# Designing a minibinder against CinA

The target is competence/damage-inducible protein CinA from Gammaproteobacteria, possibly a single domain of it.

Target sequence: MINVEMLSTGDEVLHGQIIDTNAAWLADLFFEQGLPLTRRNTVGDSLESLVTVLRERSEHCDVLIVNGGLGPTSDDLSALAAATAKGEGLVLHEEWLAHMERFFSERGRVMVPSNRKQAEIPASAELVDNPVGTACGFAVQLNRCLMFFTPGVPV

Starting binder sequence: NEEEKEKEKSFLAIIAFIVIKVLKLEYEENGGKIDREEYEKRERKVLRKISKKIGNPDSLEDYFLN

This is the structural model for those sequences.
Amino acid sequence: MINVEMLSTGDEVLHGQIIDTNAAWLADLFFEQGLPLTRRNTVGDSLESLVTVLRERSEHCDVLIVNGGLGPTSDDLSALAAATAKGEGLVLHEEWLAHMERFFSERGRVMVPSNRKQAEIPASAELVDNPVGTACGFAVQLNRCLMFFTPGVPV
Amino acid sequence: NEEEKEKEKSFLAIIAFIVIKVLKLEYEENGGKIDREEYEKRERKVLRKISKKIGNPDSLEDYFLN
């Protein structure tokens, strides 16, 4: 049986200022499929902490689901942490960028640097498409671990 | 608000993709020893559960299976 773990990101979750209902819901979803999560970790908005946990867990699980840290702000560090952990750079993902540009164009808006940052993902990453919206995730293989990165959801 | 609902839909759609991929990896790691009909049943169950939470019961099933 493959080993699946989860990582929640964000100071607000780490410090108990919001309840991590996404982690609980995901844990139950995987449990129902006969693939119970074997570990859940929570890490704040620290690049060093994120890189450390990604590297460590990449040697001990087959799948890691990383929730949060993909927004447009300077505290959204998950893509940078993934690239740093793997020893590669971030690249502007053309398919994701084209999707965002269409979204902004249809609303008569121009993308700003913070919006373009959201399309910067690790060079080796595979896009996780979103058929019902504009936000995407991505997947990165590091060591034995396939890591999936998902946006956070307001509670 | 509509922006928060859109973010939730995006999260759920991405989760559907991840769960389907993990189920596929588990099926492949077992060398097809899991009943194919059981794997396909679990796949459909996950897609319908998440599509229902999004508010369109068939949206993800159509995307992933067609």

All structures and binding effects here are computed, and only experiments could confirm them.

## The first helix and its neighbors

Step 1, Phe11Tyr + Glu29His, is predicted to bind far worse than its parent, the starting design. Binder Phe11 lies in the first helix against target Asn22, Trp25 and Val153, while loop residue Glu29 grazes target Ile2. The variant cannot be placed reliably, so contacts cannot show which substitution matters.

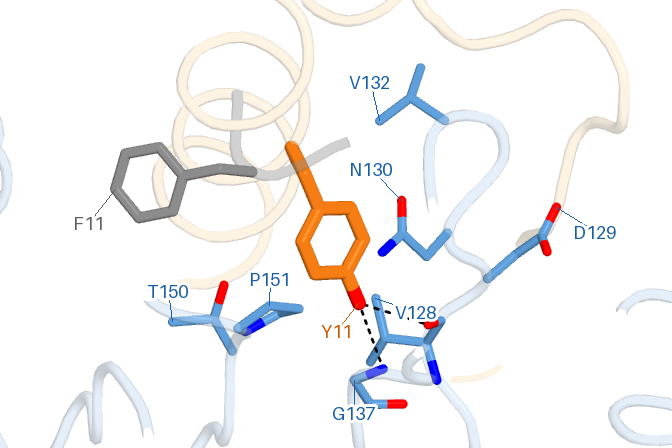
Phe11Tyr near target Asn130, Thr150 and Pro151, with the old side chain gray, the new one orange and target residues blue. Here and below, any dashes link polar atoms that lie close in one sampled model; the text goes by what most predictions agree on, which may be fewer bonds.

Step 2, Ser10Met + Ile14Phe + Ile15Phe, is expected to give a weaker binder. Methionine gives up the serine's hydrogen bond to target Asn130. Both phenylalanines keep the isoleucines' partners and reach further, Phe14 to target Asn130 and Phe15 to target Asn22, Asn67 and Thr150. Greasy rings may suit those polar neighbors poorly.

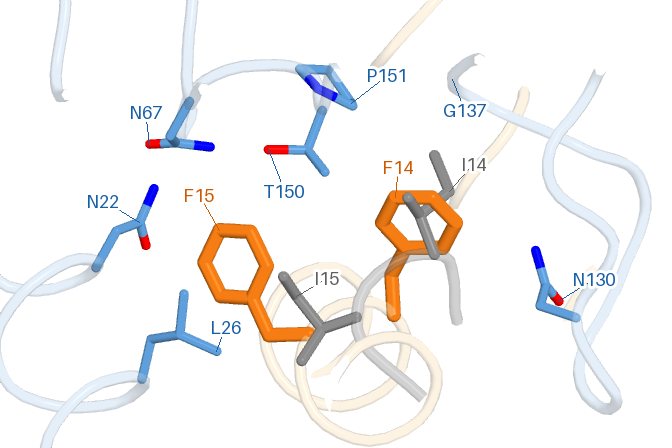
Ile14Phe and Ile15Phe with target Asn22, Leu26, Asn67, Asn130 and Thr150.

In step 3, Phe11Gln + Ile15Val + Phe17Tyr leaves predicted binding about level. Gln11 shifts from target Trp25 toward Pro151, Gly152 and Pro154, the shorter Val15 only brushes target Trp25 and Leu26, and Tyr17 adds target Asp129 to its Val128 contact. A new salt bridge from binder Glu3 to target Arg109 may help offset the looser packing. The parent stays.

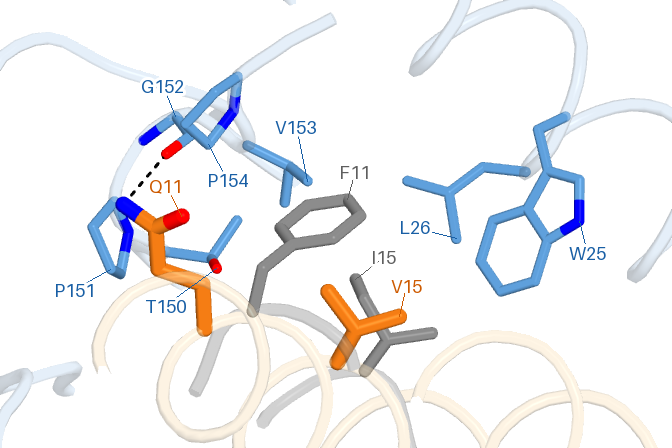
Phe11Gln and Ile15Val with target Trp25, Leu26, Pro151 and Pro154.

## Where both helices meet the target

The calculation strongly disfavors step 4, Lys21Glu + Leu23Phe + Lys49Ala. In the parent, Lys21 rests on target Phe148, Leu23 meets target Leu35, and Lys49, on the second helix, forms a salt bridge with target Glu32. Alanine cannot make that bridge, but without a trustworthy model of the complex the cause remains open.

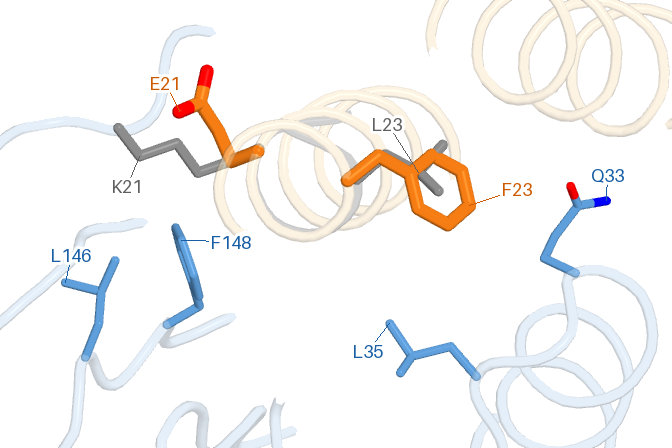
Leu23Phe and Lys21Glu with target Gln33, Leu35, Leu146 and Phe148.

Step 5, Ile18Leu + Arg42Tyr, is much less likely to bind, by the model. Leu18 keeps target Phe148 but trades Ile65 for Thr150, suggesting that branching affects the fit. On the second helix, Tyr42 loses the arginine's hydrogen bond to the backbone of target Gln33. Either change could be costly.

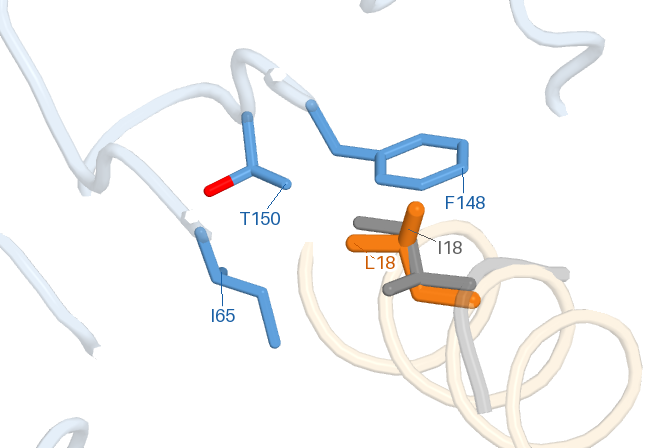
Ile18Leu with target Ile65, Phe148 and Thr150.

Step 6, Glu6Asp + Val19Ala + Leu23Phe + Lys53Phe, is predicted to bind worse. Binder Val19 nestles against target Leu29 and Phe30, whereas alanine hardly reaches Phe30, a plausible loss of hydrophobic packing. Phe23 spreads from target Leu35 onto Phe30 and Gln33, Phe53 keeps the lysine's contact with target Trp25, and position 6 remains marginal.

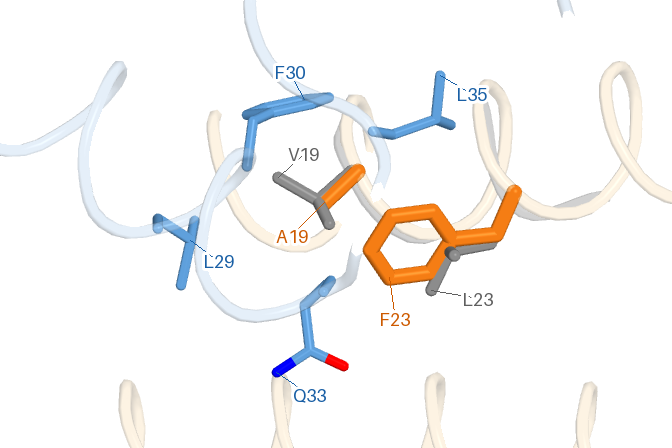
Leu23Phe and Val19Ala with target Leu29, Phe30, Gln33 and Leu35.

## The rim of the interface

For step 7, Glu4Asp + Leu25Glu, the calculation shows little preference, and the parent is kept. At opposite ends of the first helix, Asp4 still meets target Pro154, while Glu25 mostly lets go of target Ile2. These edge positions appear fairly forgiving.

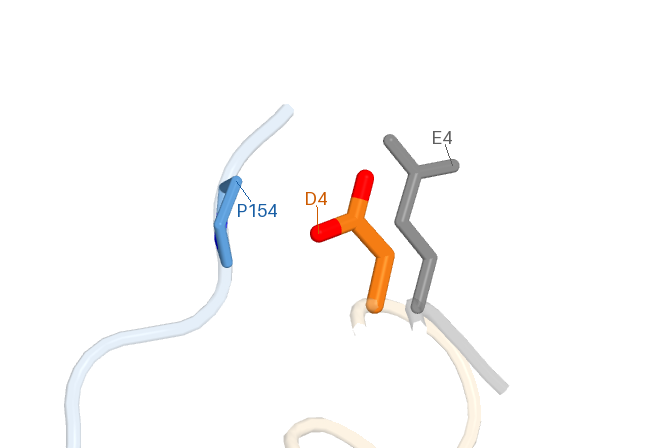
Glu4Asp beside target Pro154.

Step 8, Tyr39Leu + Lys49Arg + Tyr63Phe, is expected to bind about as well as the parent, which stays. Arg49 preserves the salt bridge to target Glu32 and adds another to Asp28. In the binder's tail, Phe63 still touches target Pro131 but lacks the hydroxyl that bonded to Asp129, so gain and loss may cancel. Position 39 has no lasting contact either way.

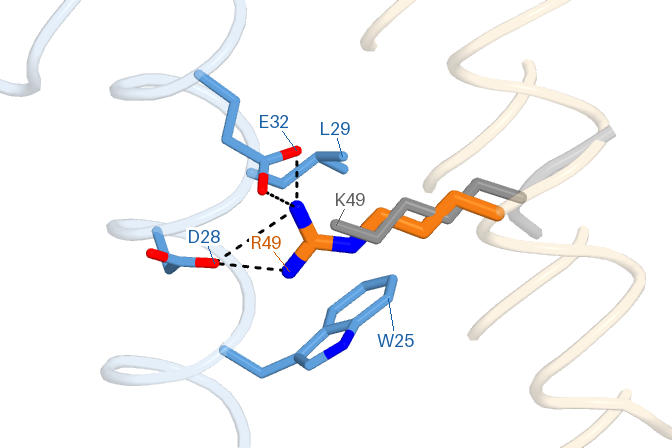
Lys49Arg with target Asp28, Leu29 and Glu32.

Predicted binding is also essentially unchanged in step 9, Ser10Glu + Phe11Tyr, and neither is adopted. Glu10 exchanges the serine's bond to target Asn130 for one to the Thr134 backbone. Tyr11 leaves target Trp25 and hydrogen-bonds to Asn67. Tyrosine is thus tolerated in this setting and seems unlikely to explain step 1 alone.

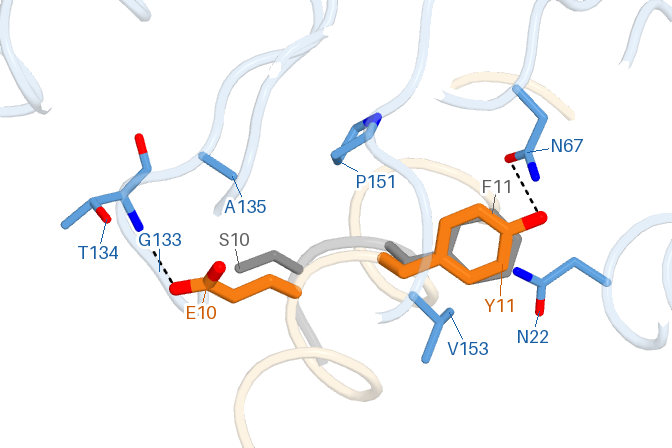
Phe11Tyr and Ser10Glu with target Asn22, Asn67, Thr134 and Ala135.

Step 10, Lys7Asn + Leu25Asn + Lys49Gln, is expected to be a far weaker binder. The asparagines retain only glancing contact with target Pro154 and Ile2, respectively, and neutral Gln49 loses the salt bridge to target Glu32. Together with steps 4 and 8, this suggests that positive charge matters at binder position 49, though it is never changed alone.

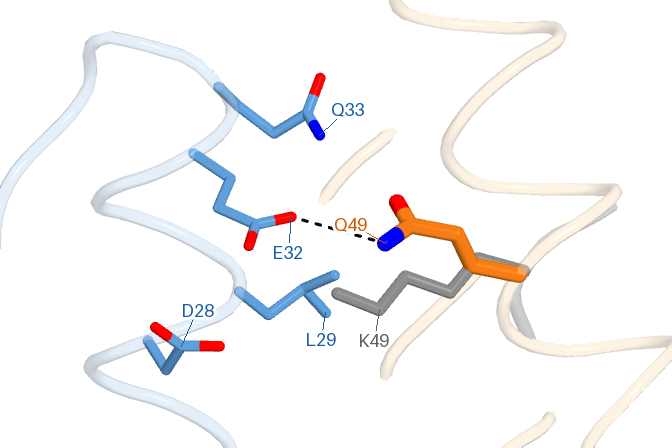
Lys49Gln with target Asp28, Leu29, Glu32 and Gln33.

## Along the first helix

Step 11, Ile15Arg + Lys21Leu + Leu25Ala, is heavily disfavored by the calculation. The original side chains contact target Trp25 and Leu26, Phe148, and Ile2, respectively, and the variant has no dependable binding geometry. Forcing a charge into Ile15's hydrophobic surroundings is one possible cause.

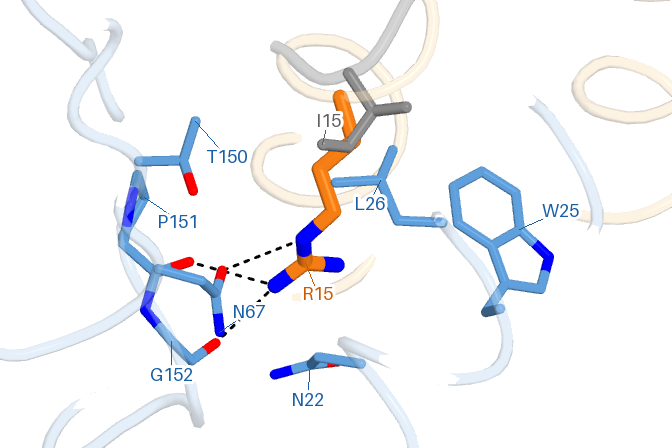
Ile15Arg with target Asn22, Trp25, Leu26 and Thr150.

Step 12, Glu6Arg + Ser10Gln + Ile14Leu + Lys21Glu, is less likely to bind, by the model. Arg6 reaches target Phe103, Gln10 bonds to target Thr134 instead of Asn130, and Leu14 keeps the isoleucine's partners. Glu21 still touches target Phe148, but its reversed charge may be unwelcome near target Glu126. Binder Ile18 also loses target Ile65.

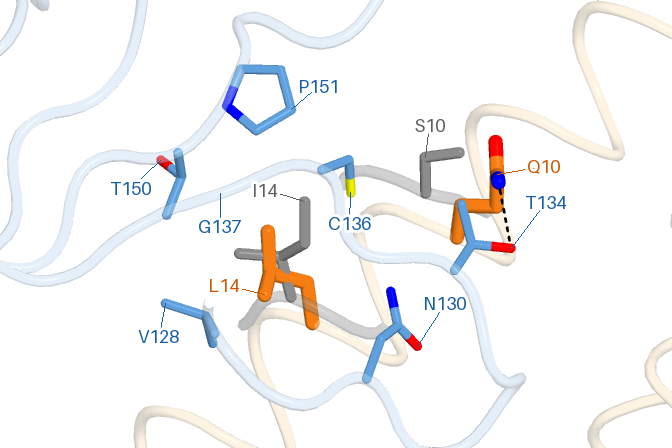
Ile14Leu and Ser10Gln with target Val128, Asn130, Thr134 and Cys136.

Step 13, Ser10Glu + Lys21Arg + Leu25Ile + Glu29Ala, is predicted to bind better and becomes the parent. Glu10 keeps the hydrogen bond to target Asn130 and adds bonds to the Thr134 and Ala135 backbone, whose amide groups suit a carboxylate. Arg21 stays on target Phe148 while forming a salt bridge with Glu126. Ile25 still meets target Ile2, and Ala29 only skims it. Since Glu10 brought no net gain in step 9, the benefit may depend on the combination.

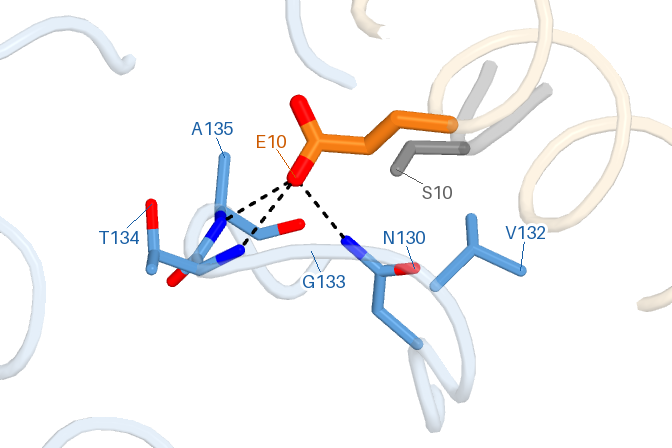
Ser10Glu with target Asn130, Gly133, Thr134 and Ala135.

## Loops and chain ends

The calculation favors step 14, Glu4Gln + Ala29Arg + Asp58Leu, and all three carry forward. Position 4, which has no stable contact in this parent, now hydrogen-bonds to the backbone of target Val155. Arg29's long side chain lies along target Met1 and Ile2, and Leu58 in the tail lightly touches target Pro131. These additions plausibly outweigh the lost bond between binder Tyr63 and target Asp129.

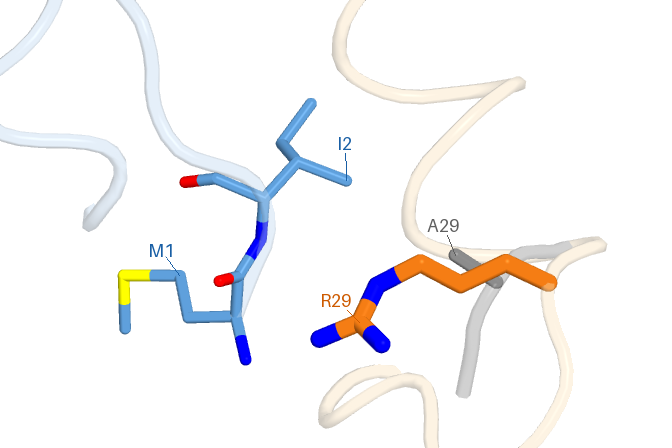
Ala29Arg with target Met1 and Ile2.

Step 15, Glu10Tyr + Ala13Asn + Ile18Phe + Val19Ser, is predicted to bind much worse than the new parent. Tyr10 keeps the backbone bond to target Ala135 but loses that to Thr134, and Asn13 gives up alanine's contact with target Pro131. Phe18 extends beyond target Val128 and Phe148 to Phe149 and Thr150, while small, polar Ser19 pulls away from target Leu29 and Phe30. As in step 6, shrinking position 19 may leave a hydrophobic patch uncovered.

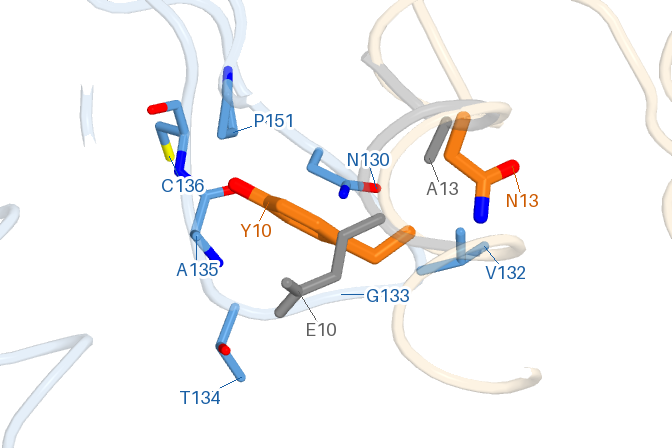
Glu10Tyr and Ala13Asn with target Asn130, Thr134, Ala135 and Pro151.

Step 16, Lys53Leu + Asn56Arg, is expected to give a stronger binder and is kept. On the second helix, Leu53 touches target Trp25 less than lysine did, while loop residue Arg56 just reaches target Pro131 and Val132, where asparagine had no firm contact. Elsewhere, binder Val22 gains target Leu35 and Glu26 loses it. These small shifts do not clearly explain the result.

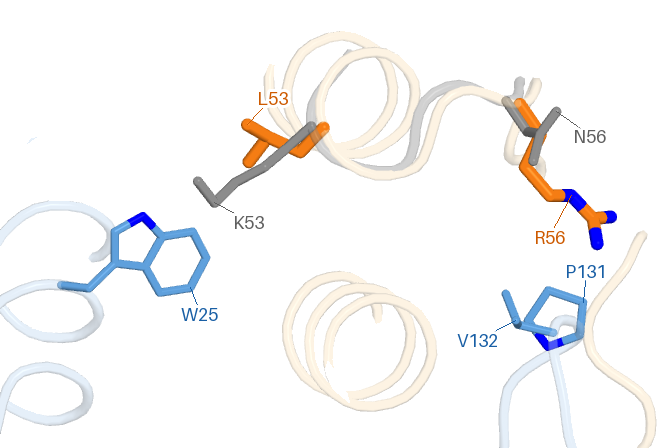
Lys53Leu and Asn56Arg with target Trp25, Pro131 and Val132.

## The interface as a whole

The best design comes from step 16 and is predicted to bind far better than the start, with a confidently modelled interface. It carries Glu4Gln + Ser10Glu + Lys21Arg + Leu25Ile + Glu29Arg + Lys53Leu + Asn56Arg + Asp58Leu.

Final binder sequence: NEEQKEKEKEFLAIIAFIVIRVLKIEYERNGGKIDREEYEKRERKVLRKISKLIGRPLSLEDYFLN

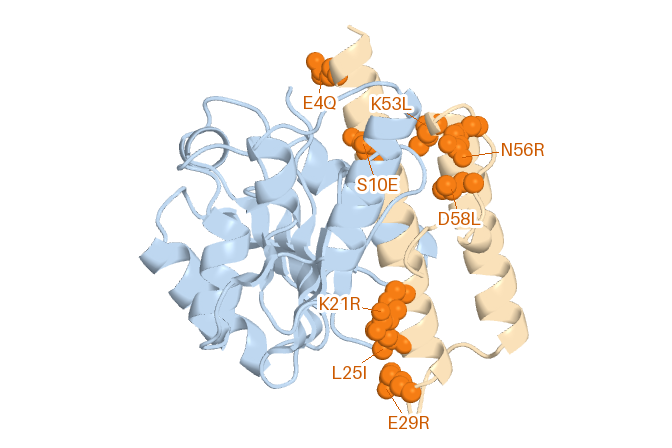
The final complex, with the target pale blue, the binder pale orange and side chains that differ from the start as orange spheres.

The predictions favor a helix with a hydrophobic face of mostly medium-sized, branched side chains. Binder Ile14 sits against target Cys136, Thr150 and Pro151, Ile15 against target Trp25 and Leu26, Ile18 against target Phe148, and Val19 and Val22 against target Phe30. Binder position 11 appears more permissive, while the tail's Tyr63, Phe64 and Leu65 cover the region around target Asp129.

Around that core, the predictions favor glutamate at binder position 10 for the target's Thr134–Ala135 backbone, arginine at 42 for the target's Gln33 backbone, and lysine or arginine at 49 for target Glu32. They also lean toward arginine at 21, although its salt bridge is absent from the final model.

Since every step combines substitutions, the warnings are inferences. The predictions argue against aromatic rings at binder positions 14, 15 and 18, leucine at 18, charge at 15, smaller residues at 19, an acid at 21, and losing the positive charge at 49.